Mutating a minibinder against a Chryseobacterium phosphatase

The starting design is a 64-residue minibinder that lays two helices and an acidic tail against its target, the phosphorylated carbohydrates phosphatase of Chryseobacterium.

Target sequence: MALKAVLFDMDGVIVDTEPLHRKAYFKTFNELEIIVSENLYTSFTGSSTKKVCETLINEFDLSHSHEDIAHIKRTYFKDFFYNDEEFDLIPGVKQLIEHYHENDMKLILASSATMTTINMVFEKFGLEKYFSGKISGADLKESKPHPEVFLLAAKMANEPVENCMVIEDSTNGILAAHRAQIFCSAYRSQHSKNQDYTLANIVVSDYAELELDKITKYF

Starting binder sequence: QDYDEEAIEELARALFEAIGALLIFLMSDPRVTDAERELLMMLYMENQEVRSELFGDDDDDDDN

Predicted starting complex, target first:
Amino acid sequence: MALKAVLFDMDGVIVDTEPLHRKAYFKTFNELEIIVSENLYTSFTGSSTKKVCETLINEFDLSHSHEDIAHIKRTYFKDFFYNDEEFDLIPGVKQLIEHYHENDMKLILASSATMTTINMVFEKFGLEKYFSGKISGADLKESKPHPEVFLLAAKMANEPVENCMVIEDSTNGILAAHRAQIFCSAYRSQHSKNQDYTLANIVVSDYAELELDKITKYF
Amino acid sequence: QDYDEEAIEELARALFEAIGALLIFLMSDPRVTDAERELLMMLYMENQEVRSELFGDDDDDDDN
């Protein structure tokens, strides 16, 4: 057996877009002239943008449509995405991606984000040339923790699951990899909260620990 | 009734979404060969690239 493909999650693994979403939302709240408390904002965790917009309309009796509010937020998000100097790749991930590519690993991005956001990240950071394929979980019938996205990613790589490794950071993503029967390396950052790493095969906090000379012993 | 630009755009968006879903479905079929799957993957990525170029301003991400 030999490792042939690496299946990357995006958020929490390659980039962290949550600060950008937060900034975009609070600019949107200001434009709508509403005051959203931290408690209300925190309650949006886990909700789609559409559901957030519905809640804002009902809570603040807004005349805007869902589409109007979503458009305002998306416009601010794009501005911060391209102009926020603190938004950058997660430390060490670019070097790891380059290392895998130089050693003929097939790289597939398997993310819950929309393809639009995936393409924005790939364009901004010049990642397209390293990846053989991209899949958006938003285009799939089932979402993590269902294994569909990782099973499809392995098929895109034309590799059996035993030749693949998932890199994930979240409880649901780790469970999805486990259910797919794919070796899972979990990345634990200092900002990770309430994630369950029990089903990961290994847990790392530094991407140097995932270089091939460290991990090929498991394959 | 006459089509307007907004109705044509909505129809085109729905078409790209349906094509993407079909390509995902076909890539998942166990009867598809490795060579056919590579072609389907290229078509899926091309479809999604064009969709993003035409309609990306209207796409929303889940925040989770």
């Amino acid at each position: 057996m030999a490792l042939k493909a690496v299946l990357f999650d995006m958020d929490g693994v390659i980039v962290d877009t949550e600060p950008l979403h937060r900034k975009a939302y609070f600019k949107t709240f200001n434009e709508l002239e509403i005051i959203v408390s931290e408690n209300l904002y925190t309650s949006f965790t886990g909700s789609s943008t559409k559901k957030v917009c519905e809640t804002l309309i009902n809570e603040f009796d807004l005349s805007h449509s869902h589409e109007d509010i979503a458009h305002i937020k998306r416009t601010y998000f794009k501005d911060f995405f391209y102009n926020d100097e603190e938004f950058d790749l997660i430390p060490g991930v670019k070097q790891l991606i380059e290392h895998y590519h130089e050693n003929d690993m097939k790289l597939i991005l398997a993310s819950s984000a929309t393809m639009t956001t995936i393409n924005m990240v790939f364009e901004k950071f010049g990642l397209e040339k390293y990846f053989s394929g991209k899949i958006s979980g938003a285009d799939l019938k089932e979402s993590k923790p269902h294994p569909e996205v990782f099973l499809l990613a392995a098929k895109m790589a034309n590799e059996p699951v035993e030749n693949c490794m998932v890199i994930e950071d979240s409880t649901n993503g780790i469970l999805a990899a486990h259910r797919a029967q794919i070796f899972c390396s979990a990345y634990r950052s200092q900002h990770s909260k309430n994630q369950d790493y029990t089903l990961a095969n290994i847990v790392v906090s530094d991407y140097a620990e995932l270089e091939l000379d460290k991990i090929t012993k498991y394959f | 009734q006459d089509y307007d630009e907004e109705a044509i755009e909505e129809l085109a968006r729905a078409l790209f979404e349906a094509i993407g879903a079909l390509l995902i479905f076909l890539m998942s079929d166990p009867r598809v060969t490795d060579a056919e799957r590579e072609l389907l993957m290229m078509l899926y990525m091309e479809n999604q690239e064009v969709r993003s170029e035409l309609f990306g301003d209207d796409d929303d991400d889940d925040d989770n």

The binder's first helix rests on target D139, L140 and M156. From the second, Y44 and Q48 meet target M115 and D139, while the tail reaches target K73, R74 and T114. All structures and binding effects here are computed rather than measured, and may be mistaken.

1. What does reversing a charge with R37E do? It is predicted to be damaging. In the second helix, R37 lies against target K155, whereas the glutamate variant cannot be placed reliably. An acid beside a lysine looks attractive, so simple charge pairing does not explain the result.

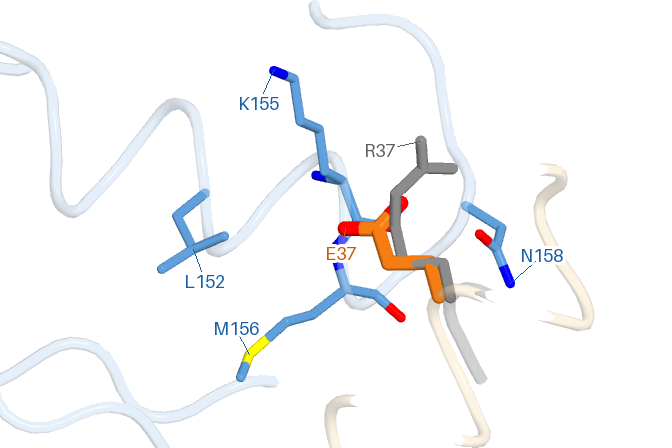
R37E is overlaid on the earlier pose near target K155 and N158, with the old side chain gray, the new one orange and target residues blue. These views use one predicted model apiece and draw its polar contacts as dashes; some don't hold up in repeat predictions, and the text doesn't count them.

2. How does M42H fare in the same helix? The mutation is predicted to be tolerated, and is not kept. Neither side chain touches the target consistently, which probably explains the indifference. Nearby, binder R37 replaces E38 in hydrogen bonding to target N158.

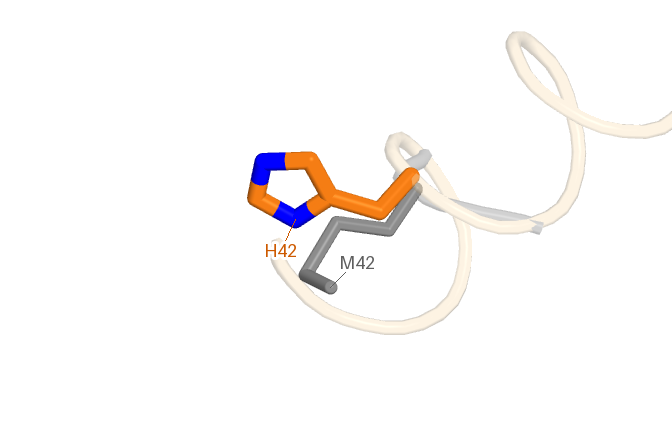
M42H is shown with no target residue close enough to draw.

3. What comes of combining L22E, E38A, Y44L and M45Q? Affinity is expected to fall, and no dependable pose emerges. In the incumbent, L22 has no steady partner, E38 bonds to target N158 and M45 touches target G133. Leucine cannot reproduce the hydrogen bonds from Y44 to target D139 and the S136 backbone, a plausible cost that this design does not isolate.

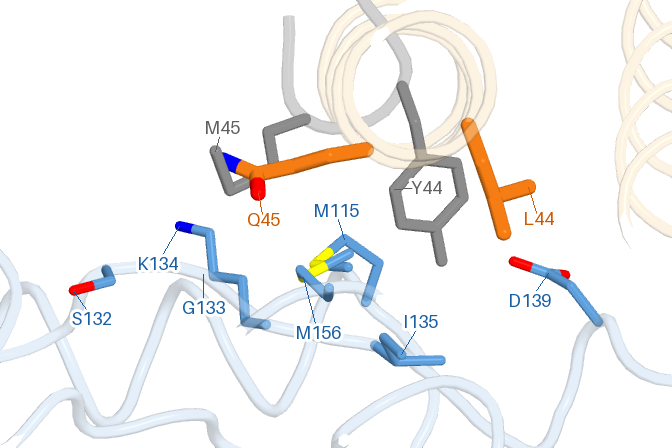
Y44L and M45Q appear with target M115, G133, D139 and M156.

4. What if S28A is paired with S52F? The pair is predicted to be damaging, leaving the binder's placement uncertain. S28 bonds to target K155 through its backbone, which alanine retains. Phenylalanine, however, replaces a small hydrogen-bonding partner of target T116 with a bulky ring, so it may be the costlier mutation.

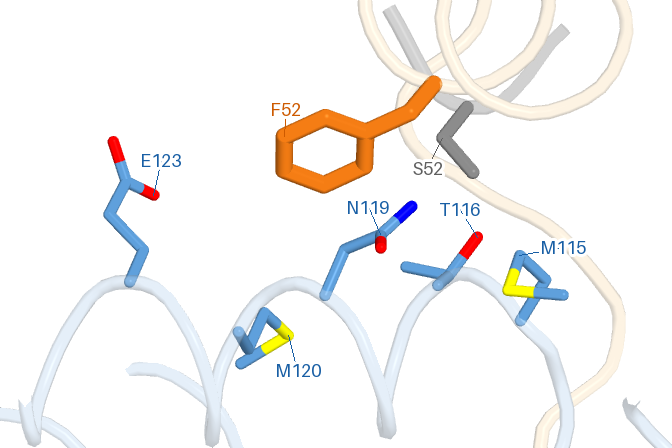
S52F is drawn beside target M115, T116 and N119.

5. Does the charge swap E49R matter? Yes, it is expected to reduce affinity. On the second helix, E49 forms a salt bridge with target K134 despite lying near target E128. The variant has no trustworthy pose, but repulsion between arginine and that lysine is a reasonable inference.

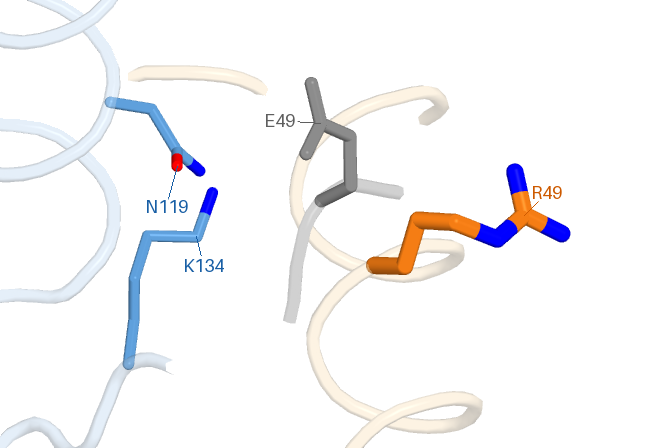
E49R is shown with target N119 and K134.

6. How does M45Q behave alone? It is predicted to be tolerated, and the starting design remains the incumbent. Methionine's contact with target G133 gives way to a glutamine hydrogen bond with the target's K134 backbone, apparently an even trade. This suggests that design 3 suffers from its other mutations.

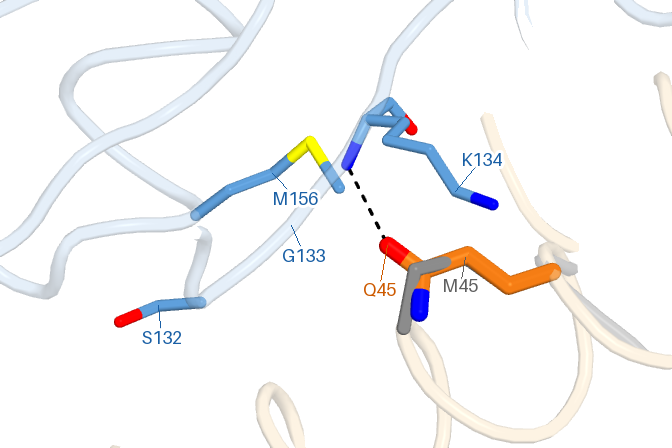
M45Q sits near target S132, G133, K134 and M156.

7. What happens with A21D, S28W, M42H and D57G together? The set is predicted to be advantageous, and all four enter the incumbent. On the first helix, D21 gains a salt bridge with target K141, and W28 spreads its ring over target L151 and K155. H42 still lacks a partner, and G57 gives up a salt bridge with target K78. The first-helix gains may outweigh the losses, including some packing by binder I24 and M27, but no single mutation can take the credit.

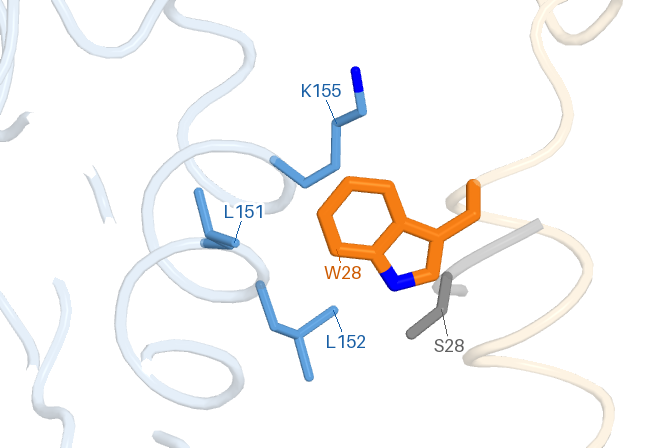
S28W is shown against target L151, L152 and K155.

8. What does adding a side chain through G20R bring? It is expected to enhance affinity greatly, and is carried forward. Glycine offers the target no lasting contact from this first-helix site, while arginine lies against target D139 and forms a salt bridge. Its reach and positive charge likely drive the gain. Binder I24 also regains contact with target D139 and L140, although binder Q48 loses its hydrogen bond to D139.

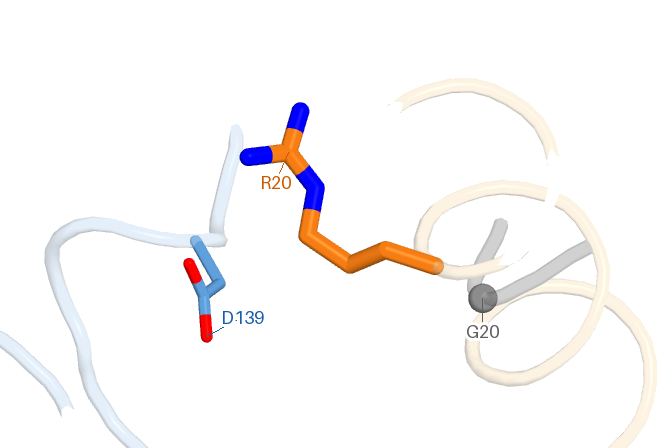
G20R is drawn with target D139.

9. Do D34N and G56H change the picture? Both together are predicted to be tolerated, and neither is kept. Like aspartate, N34 touches target N158 and bonds to it through the backbone, so the charge seems dispensable. Farther along the second helix, H56 only grazes target K78, much as glycine grazes target T116.

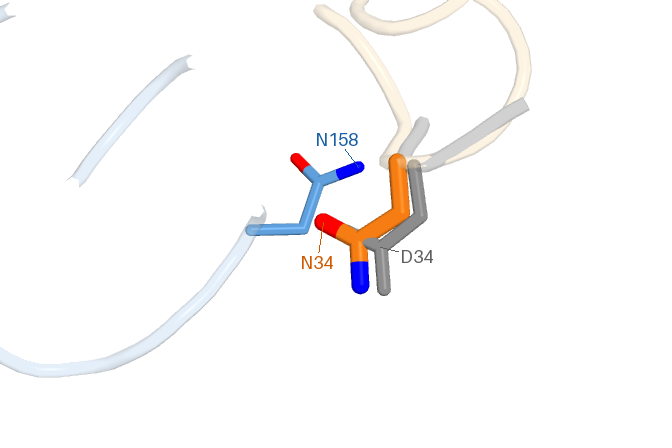
D34N appears next to target N158.

10. What is the effect of Y44V with Q48H? A large loss of affinity is expected, with no convincing pose. The incumbent's Y44 nestles against target M115, I135 and D139 and hydrogen bonds to S136 and D139, while its Q48 also leans on M115. Valine has neither the reach nor the hydroxyl of tyrosine, though histidine may share the blame.

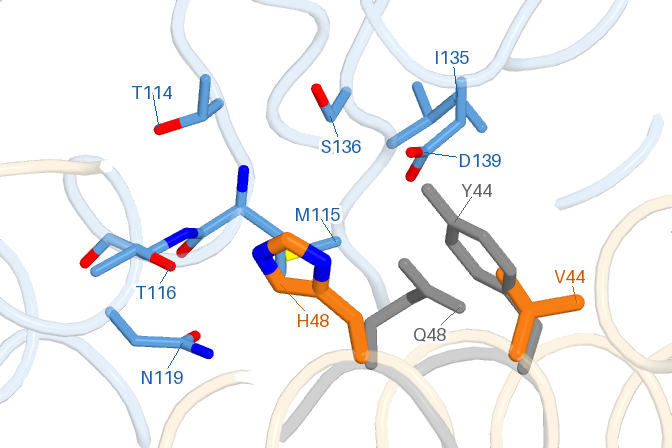
Y44V and Q48H are overlaid on the earlier pose near target M115, I135, S136 and D139.

11. How about replacing two methionines through M27I and M41A? This is predicted to be advantageous and becomes the incumbent. Where M27 only brushes target L152, K155 and M156, I27 settles against them. A41 keeps contact with target M156 but lets go of S132 and G133. The branched isoleucine may fit this largely nonpolar patch better, but the two effects are not separated.

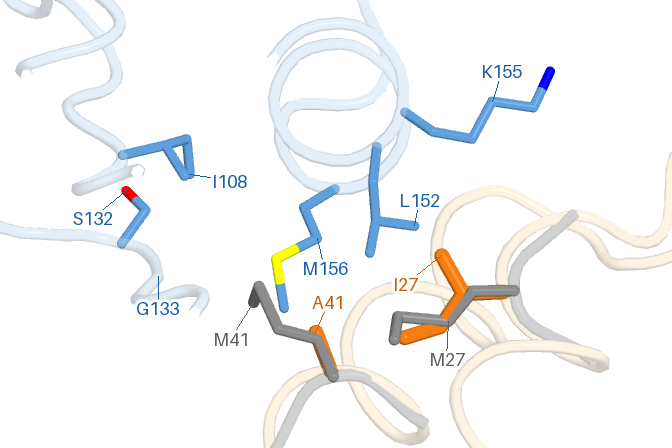
M27I and M41A are shown with target G133, L152, K155 and M156.

12. What does Q48K do on its own? It is predicted to be severely damaging. Q48 rests on target M115, and with lysine there the binder finds no reliable placement. Perhaps a charge is poorly accommodated against that methionine, even with target D139 nearby.

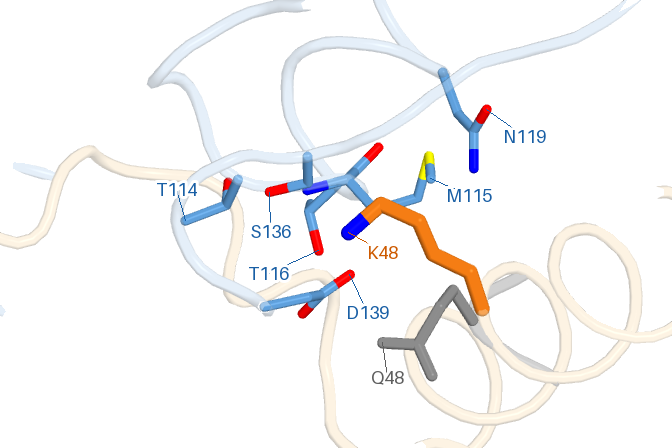
Q48K is overlaid on the earlier pose beside target M115, T116 and D139.

13. Where do D34M, Q48M, D60A and D61A lead? They are expected to reduce affinity sharply. M34 and M48 preserve the contacts with target N158 and M115, but the tail rearranges. D60's salt bridge with target R74 disappears, as do D61's hydrogen bonds to target T114 and T117, and the alanines move against target M120, R74 and F77. Losing that polar network is a likely cause, even though binder D62 takes over the salt bridge.

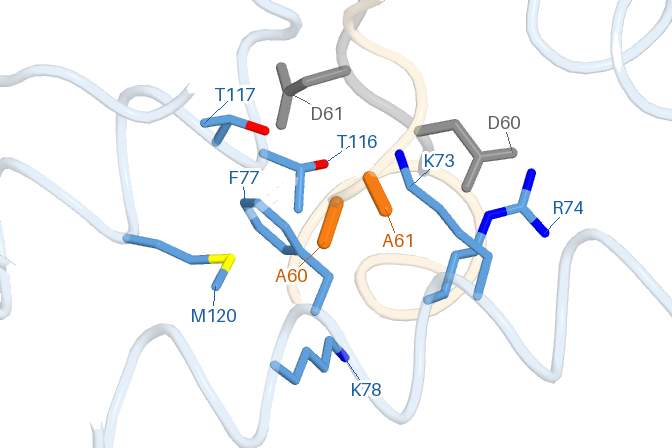
D60A and D61A appear near target R74, F77, T117 and M120, with the old binder laid onto the new pose.

14. What follows from I24Y, I27W, W28N and D60E? The combination is predicted to be highly damaging, and the binder shifts. Y24 meets target K141, E142, H146 and E148 instead of L140. W27 takes the target patch that W28 holds in the incumbent, leaving N28 without a partner, and E60 loses the salt bridge to target R74. Binder R20 also parts from target D139, so the larger rings may be displacing the first helix.

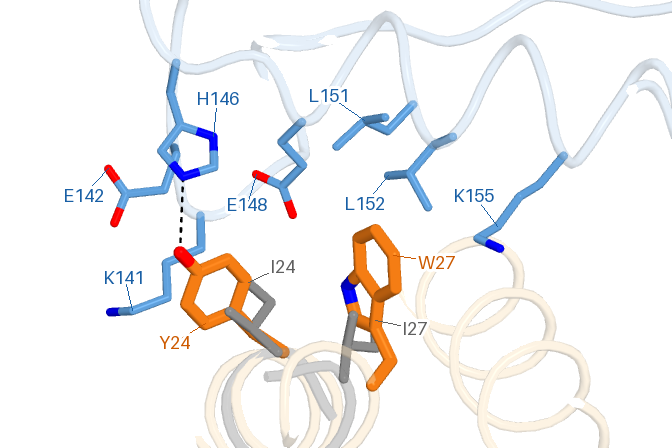
I24Y and I27W appear near target K141, H146, L151 and K155, with the old binder laid onto the new pose.

15. Does E38A make a difference by itself? Affinity is expected to stay about the same, and the incumbent stands. Glutamate and alanine both merely skim target N158, so this second-helix side chain seems to contribute little.

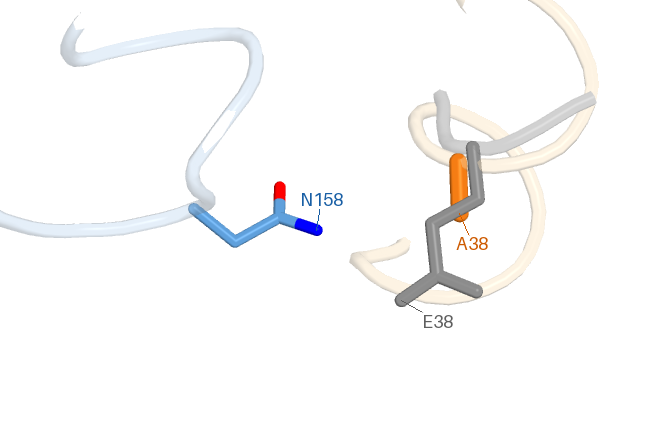
E38A is drawn beside target N158.

16. How do G57Y and D63H play out? They are predicted to be tolerated, and are not adopted. H63 removes a like-charge pairing with target E18 and adds hydrogen bonds to target Y41 and the F44 backbone. Y57, meanwhile, loses glycine's backbone bond to target R74. The effects may cancel, or each may be small.

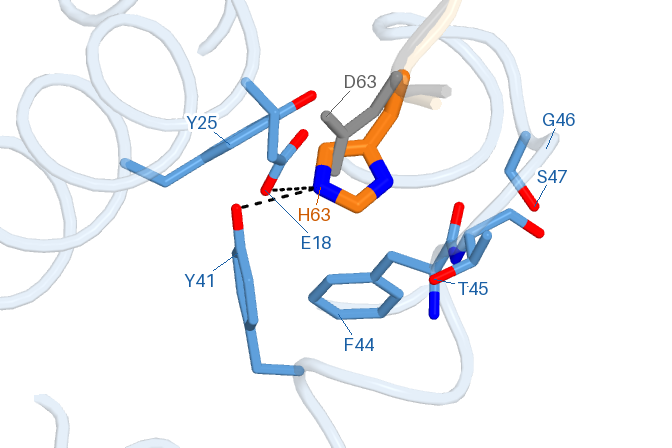
D63H is shown among target E18, Y25, Y41 and F44.

The best overall is design 11, which carries G20R, A21D, M27I, S28W, M41A, M42H and D57G and is predicted to bind far better than the start, with a confidently modelled interface.

Final binder sequence: QDYDEEAIEELARALFEAIRDLLIFLIWDPRVTDAERELLAHLYMENQEVRSELFGGDDDDDDN

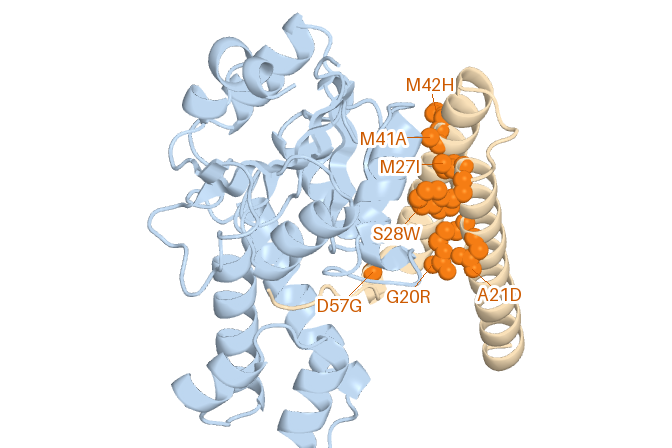
The whole final complex shows the target in pale blue and the binder in pale orange, with side chains that differ from the start as orange spheres.

The predictions favor a first helix with arginine at 20 facing target D139, the clearest single gain, and nonpolar I24, I27 and W28 covering target L140, L151, L152 and M156. On the second helix they favor a hydrogen-bonding aromatic at 44 and neutral glutamine at 48 against target M115, along with R37, an acid at 49 and probably a small polar residue at 52. In the tail, aspartates at 60 and 61 appear to suit target R74, T114 and T117. Binder positions 34, 38, 42 and 45 allow some latitude. The predictions argue against reversing the charge at 37 or 49 and against lysine at 48. On the evidence of combined mutations only, they also discourage shrinking Y44, placing large rings at 24, 27 or 52, and stripping the acids from 60 and 61.